# Side-chain changes in an antibody Fv against a Streptomyces response regulator

The target was a response regulator transcription factor from Streptomyces, or possibly one domain of it.

Target sequence: MRRTGELTPAERDVLCLLGAGLSNAEIADQLYLSAGTVKAHISRILTRTGCATRVQAAVLAHEAGLLTNRWALP

Starting Fv, with the heavy and light chains each numbered sequentially: VH: EVQLVESGGGLVRPGRSLRLSCTVSGFGLSALFMSWVRQAPGKGLEWISFILIKAFGGTKEYAASVKGRFTISRDDSKNIAYLQMNSLKTEDTAVYYCTRLLIRFGSGVLVPYIKVWGQGTTVTVSS VL: DIQMTQSPSSLSASVGDRVTITCRTSQDISNYLAWYQQKPGKAPKLLIFDADTLYTGVPSRFSGSGSGTVFTLTISSLQPEDFAAYYCQQGDGVPITFGQGTRLEIK

Co-folded model of the target and the binder:
């Protein structure tokens, strides 16, 4: 199973919000992307990480610690 | 589209407290990064606070001018965000805008911009 | 805190003119800058983010440029509805900060 290290910055951002529980529409709206772009990113995320499902990718995002943010750091 | 409606503004004396509410529609509040911005009469814009979604720990940040006196919060089940304003001063007189952030990512960091603004609610602190 | 200085603080121009407003920052903020328009008595509206990306529905006569510490907002052919205050905002650091504003007056 591939991990998050091969994702582009955009794909990593989508995976982060997917792990936070946002729908495709909410992710698109939040990142100022089209719905088609979000769907394409999710498809590439599944391929690159070896996840078979959106749920598996969401679990991976939590396990990889992608839900941290710079605003909590000094 | 996300819409924000502020309420709870009014005339209060210095030292008193006031709670502003922001009713959110369009998306569920649980998916939205929220912020407050104020504008004193005839003056520019001043950011006050933001709050992240629960998945990001619900982290809150405040401007130095209000830290310790103001508290941002959210009730996702009711789709209402709040700004509790304690120990109000005359310099807190302003129109208060509830805002929804647009988050962009650069080099691995979250970059906040303000995508949606409410119409504002006026707070006047006067003796 | 990142200080944001706009110039000019006010200007007067005619319909059809090309107008440029400058925002200078106290430190390098990459391209993490937004511009807002605020008409009298109204809430601000987002015009541009990431220094040069037009937000949905913003007329193409608006453009942004710059990176690092100097940024510009340009209106290529001023229209009567462009009478407003304009603010820059940095998104690089907390606290989020705005420029002092530029008031654009149209005859």
């Amino acid at each position: 199973m591939r991990r998050t290290g091969e994702l582009t910055p955009a794909e990593r951002d989508v995976l982060c919000l997917l792990g936070a529980g946002l729908s495709n529409a909410e992710i698109a709206d939040q990142l100022y992307l089209s719905a088609g772009t979000v769907k394409a990113h999710i498809s590439r995320i599944l391929t690159r990480t070896g996840c078979a499902t959106r749920v598996q990718a969401a679990v991976l995002a939590h396990e990889a610690g992608l839900l941290t943010n710079r605003w909590a750091l000094p | 589209e996300v819409q924000l409606v502020e309420s709870g503004g009014g005339l209060v004396r210095p030292g008193r407290s006031l709670r502003l509410s922001c009713t959110v529609s369009g998306f569920g509040l649980s998916a939205l990064f929220m912020s407050w911005v104020r504008q004193a009469p005839g003056k520019g814009l001043e950011w006050i606070s933001f709050i992240l979604i629960k998945a990001f720990g619900g982290t809150k940040e405040y401007a130095a001018s209000v830290k310790g006196r103001f508290t941002i919060s959210r009730d996702d089940s009711k789709n209402i965000a709040y700004l509790q304003m304690n120990s109000l001063k005359t310099e807190d007189t302003a129109v208060y805008y509830c805002t929804r952030l647009l988050i962009r990512f650069g080099s691995g960091v979250l970059v906040p911009y303000i995508k949606v603004w409410g119409q504002g609610t006026t707070v006047t602190v006067s003796s | 805190d990142i200080q944001m200085t706009q110039s000019p603080s006010s200007l007067s121009a005619s319909v059809g003119d090309r107008v440029t407003i400058t925002c200078r920052t106290s430190q390098d903020i990459s391209n993490y800058l937004a511009w807002y328009q605020q008409k009298p008595g109204k809430a601000p509206k987002l015009l541009i983010f990431d220094a040069d990306t037009l937000y949905t529905g913003v007329p193409s006569r608006f453009s942004g440029s710059g990176s690092g510490t100097v940024f510009t907002l340009t209106i290529s052919s001023l229209q009567p509805e462009d009478f407003a205050a304009y603010y820059c905002q940095q998104g690089d650091g907390v606290p989020i900060t705005f420029g002092q504003g530029t008031r654009l007056e149209i005859k």

All structures described here, and all gains, losses and neutral effects, were computed rather than measured.

## 1. Heavy F50S/A55L/F105Y, light F49E

The binder with heavy F50S/A55L/F105Y and light F49E was predicted to fall far below the starting design, which served as the initial reference. No reliable complex was obtained. In the reference, heavy F50 lay against target W71, heavy A55 against target A20, heavy F105 against target D13 and L31, and light F49 against target Y32. Losing aromatic packing while enlarging a small contact residue may have spoiled the fit.

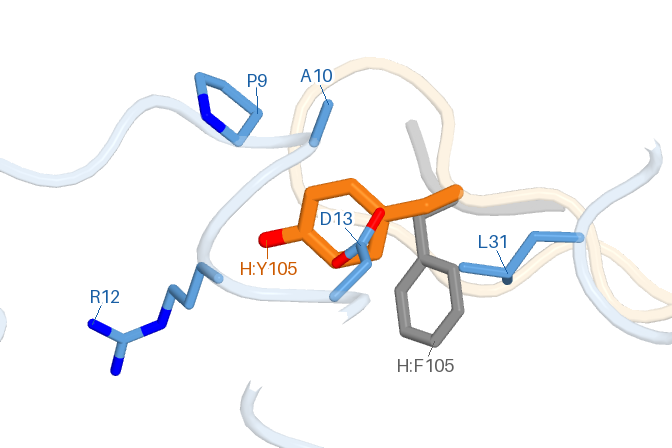
Heavy F105Y, laid onto the reference pose near target D13 and L31, with the old side chain gray, the new one orange and target residues blue. These views use one predicted model apiece and draw its polar contacts as dashes; the text follows the consensus of the predictions, so the two can differ.

## 2. Heavy F50S/F105Q

Predicted binding strength for heavy F50S/F105Q was level with the reference, which was retained. In CDR-H2, heavy S50 gave up the packing on target W71, but the pose shifted and heavy F33 and F56 reached that tryptophan, perhaps compensating. In CDR-H3, heavy Q105 left target L31, lay against target P9 and D13, and hydrogen-bonded to the backbone of target A10.

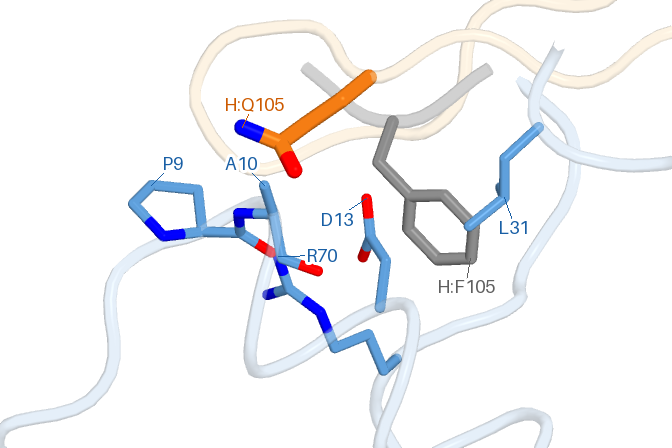
Heavy F105Q, shown with target P9, A10, D13 and L31.

## 3. Heavy F27R/V109W/K115Y, light T56M

The binder bearing heavy F27R/V109W/K115Y and light T56M performed like the reference in the predictions and was not kept. Heavy R27 in CDR-H1 gained a salt bridge to target D29 while heavy K115Y in CDR-H3 removed one, so these effects may have cancelled. The larger heavy W109 rested on target R70. Light M56 kept its packing and backbone hydrogen bond with target Y32 but lacked the bond made by the threonine hydroxyl.

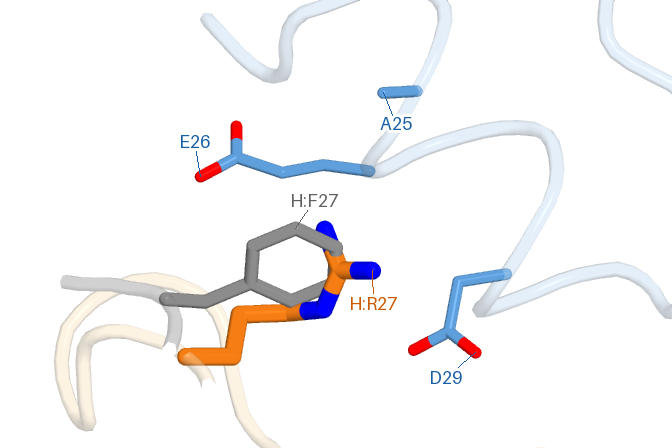
Heavy F27R beside target A25, E26 and D29.

## 4. Heavy F27M/F33Y/L52T, light L54V

With heavy F27M/F33Y/L52T and light L54V, modelled binding got worse, and the reference stood. Heavy M27 covered target E26 and D29 but no longer A25. Backbone hydrogen bonds were lost from light position 54 to target Y32 and from light D92 to target R70. Heavy Y33 and T52 both gained packing against target W71, apparently too little to offset the losses.

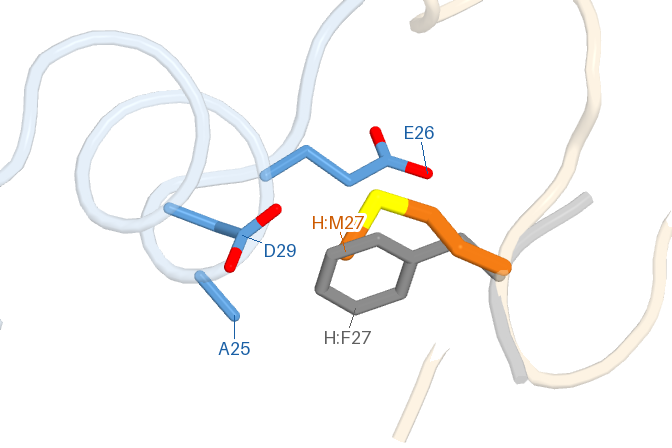
Heavy F27M beside target A25, E26 and D29.

## 5. Heavy F50Y, light T53V

The mutant with heavy F50Y and light T53V was predicted to bind about as tightly as the reference and was set aside. Heavy Y50 lost its hold on target W71, which heavy F56 and F105 contacted instead, while light V53 only grazed target Y32. As with serine in mutant 2, phenylalanine at heavy position 50 appeared dispensable.

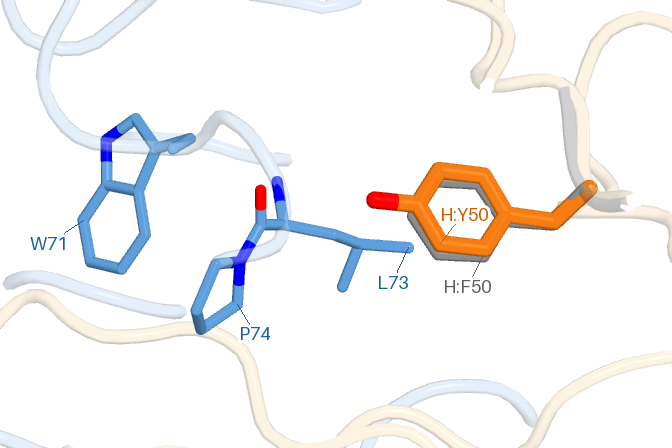
Heavy F50Y, shown with target W71, L73 and P74.

## 6. Heavy F56N/R100H/F105M

In the heavy F56N/R100H/F105M mutant, computed binding was weaker than in the reference, and the changes were dropped. Its placement on the target was uncertain. Heavy F56 had covered target C16, L17 and L67, a nonpolar patch poorly suited to asparagine. Heavy R100 had formed a salt bridge with target D29 and a hydrogen bond with target Q30, which a shorter, mostly neutral histidine would probably struggle to maintain.

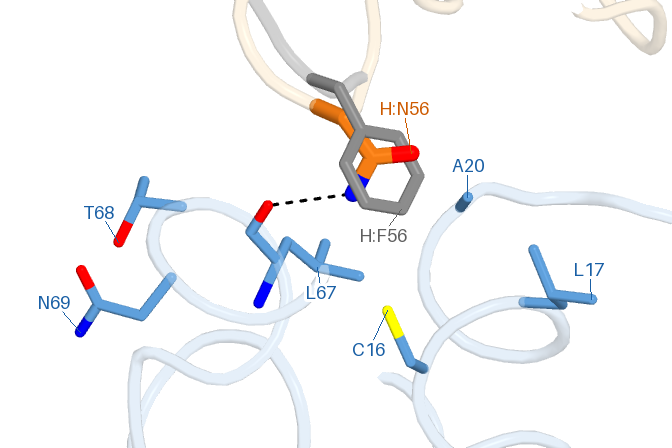
Heavy F56N near target C16, L17, A20 and L67.

## 7. Heavy A31D/V109L, light L54Y/Y55F

The binder with heavy A31D/V109L and light L54Y/Y55F was predicted to underperform the reference and was discarded. Its bound structure could not be modelled with confidence. Heavy A31 had sat against target L22 and E26, so aspartate may have been disfavored beside both a hydrophobic residue and a like charge. The light changes also altered CDR-L2 residues that had held target Y32.

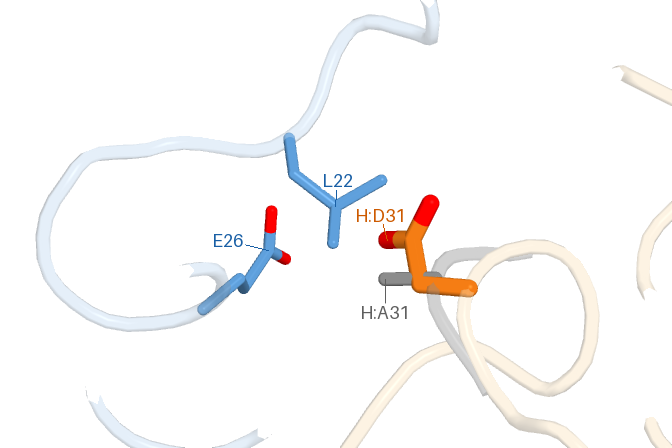
Heavy A31D beside target L22 and E26.

## 8. Heavy F27Q/L52M/L102N

Computed binding strength for heavy F27Q/L52M/L102N seemed level with the reference, which remained in place. Heavy N102 hydrogen-bonded to the backbone of target D29 and Q30, whereas leucine had only brushed the target, and heavy M52 packed against target W71. However, heavy Q27 lost the phenylalanine's packing and heavy L101 lost its backbone bond to target Q30, suggesting an even trade.

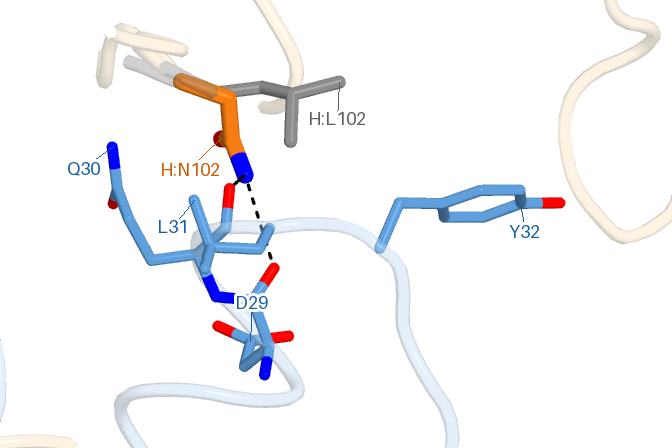
Heavy L102N, shown with target D29, Q30, L31 and Y32.

## 9. Heavy I53M/T59Y/F105M/K115N

The binder bearing heavy I53M/T59Y/F105M/K115N outperformed the reference in the predictions and replaced it. Heavy M53 in CDR-H2 settled against target L22, which isoleucine had scarcely reached. Heavy M105 preserved the packing on target D13 and L31, and heavy Y59 only skimmed target L73. Heavy F33 and F56 took over from heavy F50 at target W71, and heavy L102 met target Y32. The added nonpolar contact may have outweighed the loss of heavy K115's bonds to target D29, although no single change could be credited.

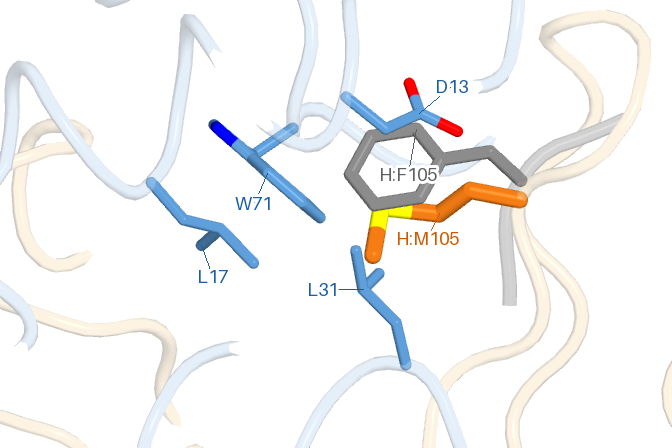
Heavy F105M, shown with target D13, L17, L31 and W71.

## 10. Heavy F27S/L52I/R100L

With heavy F27S/L52I/R100L, predicted binding got far worse, and the reference was kept. No dependable pose emerged. Heavy F27 had spanned target A25, E26 and D29, and heavy L52 had rested on target W71. Leucine could not reproduce the polar bonds from heavy R100 to target D29 and Q30. Together with mutant 6, this suggested a need for the arginine, though neither mutant isolated it.

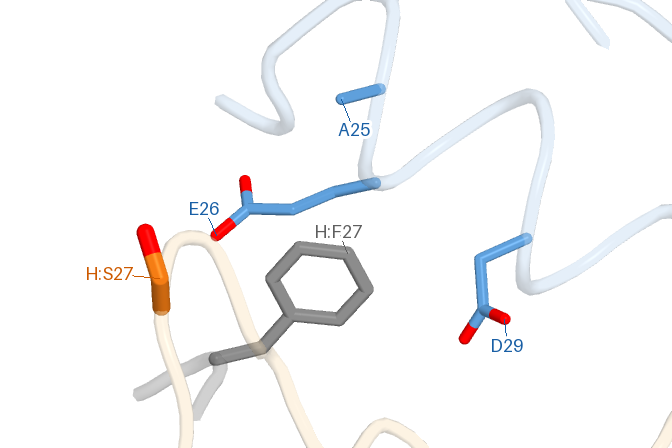
Heavy F27S, laid onto the reference pose beside target A25, E26 and D29.

## 11. Heavy L52F/S107T, light T56R

The mutant with heavy L52F/S107T and light T56R was expected to bind about as tightly as the reference and was not adopted. Light R56 exchanged a side-chain hydrogen bond to target Y32 for packing on that ring and a salt bridge to target D29, without evident net benefit. Heavy F52 lay against target W71 as leucine had, and heavy position 107 still made no lasting contact.

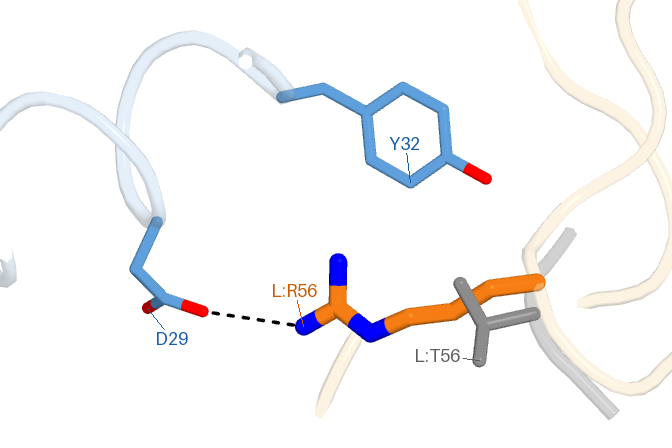
Light T56R beside target D29 and Y32.

## 12. Heavy I103V/V111Q

In the heavy I103V/V111Q mutant, modelled binding was far stronger than in the reference, and both CDR-H3 changes were carried forward. Their own contacts did not explain the gain: heavy V103 grazed target Q30 and L31 as before, and heavy Q111 had no steady partner. The effect may have been indirect, through loop shape. Heavy F33 moved from target W71 to L17, heavy L102 moved from target Y32 to Q30, and heavy M105 exchanged packing on target D13 for a backbone hydrogen bond.

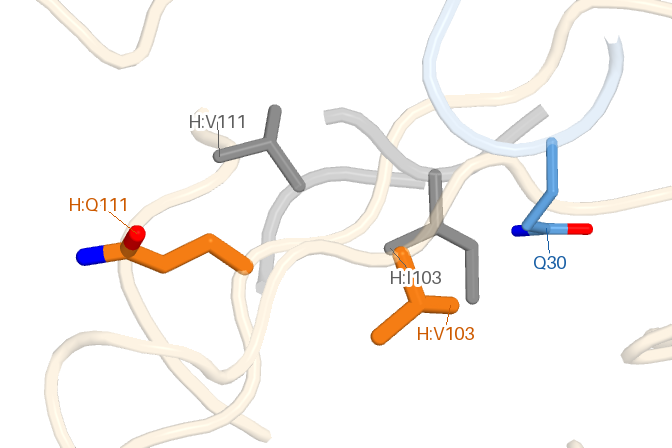
Heavy I103V/V111Q, shown with target Q30.

## 13. Heavy F27K/P112Q/N115K

The binder with heavy F27K/P112Q/N115K was predicted to outbind the reference and took its place. Heavy K27 traded aromatic packing for a salt bridge to target D29, and the restored heavy K115 regained its salt bridge and its hydrogen bond to that residue's backbone. Heavy Q112, like the proline, made no stable contact. Unlike mutant 3, this one carried positive charges at both heavy 27 and 115, which plausibly suited the acidic surface despite some lost packing on target E26 and Q30.

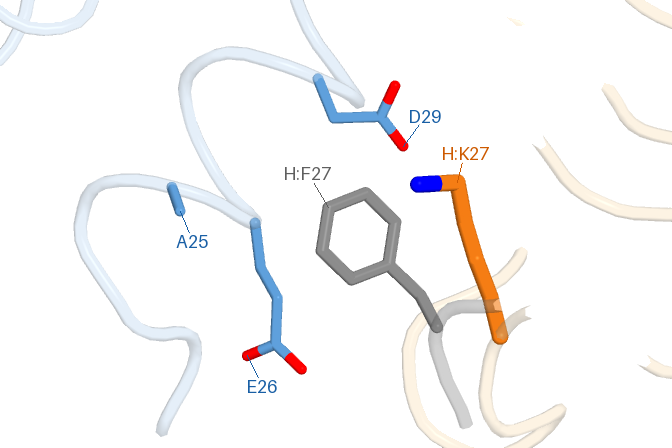
Heavy F27K beside target A25, E26 and D29.

## 14. Heavy F33N/G106N, light Y55W

Predicted binding strength for heavy F33N/G106N with light Y55W was far lower than for the reference, which was retained. The complex was not reliably modelled. Heavy F33 had packed against target L17 and Q30, and light Y55 against target Y32. Heavy G106 had made backbone hydrogen bonds to target R12 and D13, a close approach that a side chain might obstruct.

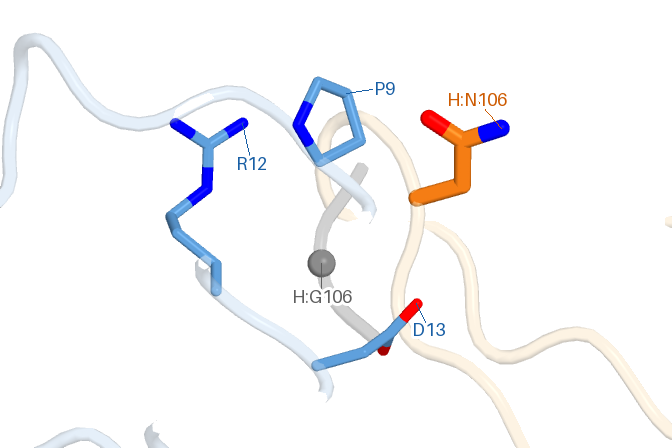
Heavy G106N, laid onto the reference pose near target P9, R12 and D13.

## 15. Heavy K27Q/Y59H, light F49I/T53S

The binder bearing heavy K27Q/Y59H and light F49I/T53S underperformed the reference in the predictions and was dropped. Neutral heavy Q27 lost the salt bridge to target D29, a plausible contributor. Heavy H59 moved from target N69 and A72 to L73. Light I49 still packed against target Y32, while light S53 lost a marginal contact with it.

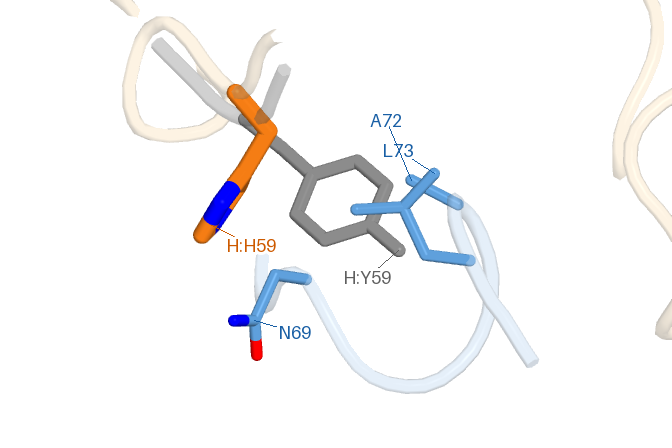
Heavy Y59H near target N69, A72 and L73.

## 16. Heavy Y59T/V103I/V109I

With heavy Y59T/V103I/V109I, computed binding stayed about where it was, and the reference was unchanged. Heavy T59 kept the packing on target A72 and hydrogen-bonded to target N69, while heavy I103 and I109 remained peripheral. Because heavy positions 59 and 103 had reverted to their starting residues, neither tyrosine nor valine there seemed essential to the earlier gains.

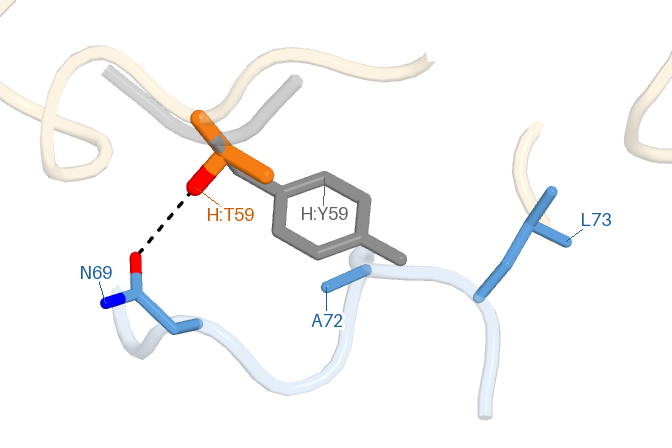
Heavy Y59T near target N69, A72 and L73.

## 17. Heavy A55G/L102D/G106K

The heavy A55G/L102D/G106K mutant was predicted to bind far less tightly than the reference and was discarded. No trustworthy structure was available to explain this. The changes removed the heavy A55 methyl group from target A20 and introduced an acid near target Q30 and Y32. Lysine at heavy 106 may also have disturbed the backbone bonds to target R12 and D13.

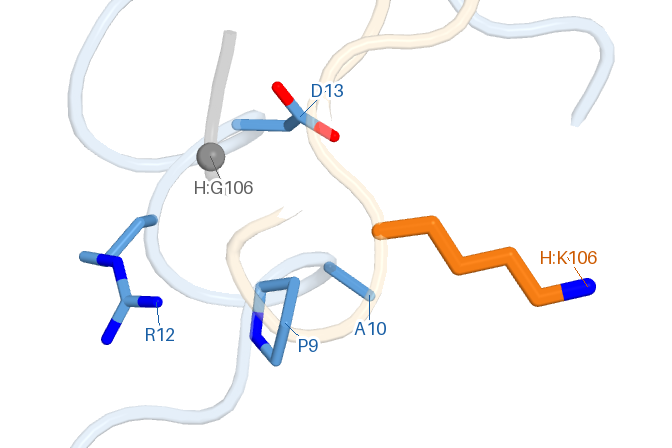
Heavy G106K, laid onto the reference pose near target P9, A10, R12 and D13.

## 18. Heavy A31E/F56W/V103Q/G106I

In the heavy A31E/F56W/V103Q/G106I mutant, modelled binding was far weaker than in the reference, which stood. The pose was again uncertain. Glutamate placed a charge where heavy A31 had met target L22, and tryptophan may have been too large for the heavy F56 site on target C16, L17, A20 and L67. Branched isoleucine at heavy 106 could also have distorted the loop.

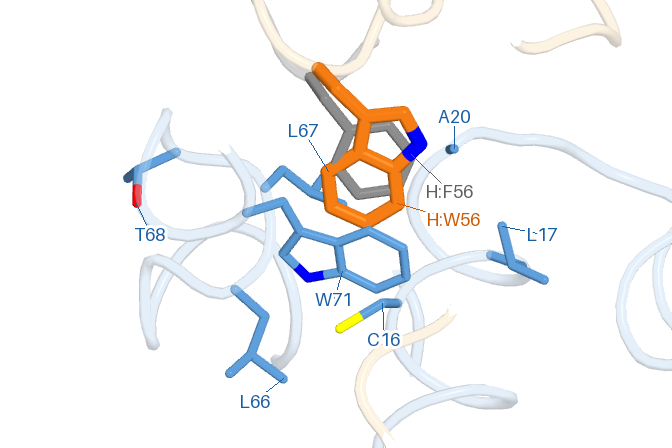
Heavy F56W near target C16, L17, A20 and L67.

## Final design and interface preferences

Mutant 13 was the best design and was predicted to bind far better than the start. It carried heavy F27K/I53M/T59Y/I103V/F105M/V111Q/P112Q and an unchanged light chain, and its interface was modelled with confidence.

Final sequence: VH: EVQLVESGGGLVRPGRSLRLSCTVSGKGLSALFMSWVRQAPGKGLEWISFILMKAFGGYKEYAASVKGRFTISRDDSKNIAYLQMNSLKTEDTAVYYCTRLLVRMGSGVLQQYIKVWGQGTTVTVSS VL: DIQMTQSPSSLSASVGDRVTITCRTSQDISNYLAWYQQKPGKAPKLLIFDADTLYTGVPSRFSGSGSGTVFTLTISSLQPEDFAAYYCQQGDGVPITFGQGTRLEIK

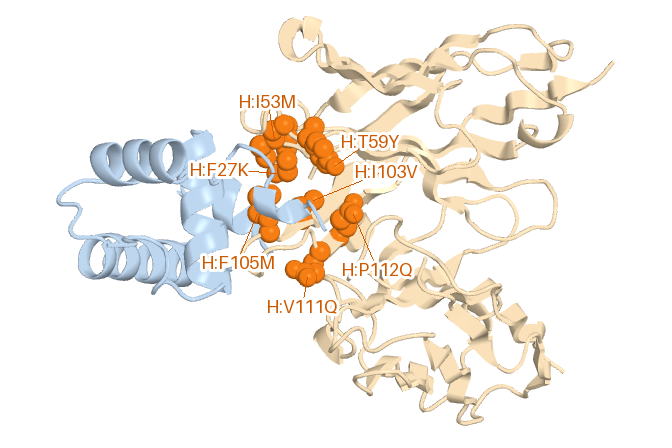
The final complex, with the target pale blue, the binder pale orange and side chains that differ from the start as orange spheres.

Because changes always came in groups, preferences at single positions were inferred. The predictions favored positive side chains around target D29, supplied by heavy K27, R100 and K115, with the arginine also bonding to target Q30. They favored nonpolar residues over the hydrophobic patch: heavy F56 on target C16, L17, A20 and L67, heavy F33 on target L17, heavy A31 and M53 on target L22, and a small heavy A55 on target A20. The CDR-H3 backbone bonded to target Q30 through heavy L101 and to the target R12–D13 segment through heavy M105 and G106, while light F49, Y55 and T56 held target Y32. CDR-H3 residues with little direct contact also mattered, whereas heavy positions 50, 52, 59 and 109 tolerated some variation.

The predictions disfavored combinations that replaced heavy G106 or R100, put an acid at heavy 31, or altered heavy F33, A55 or F56.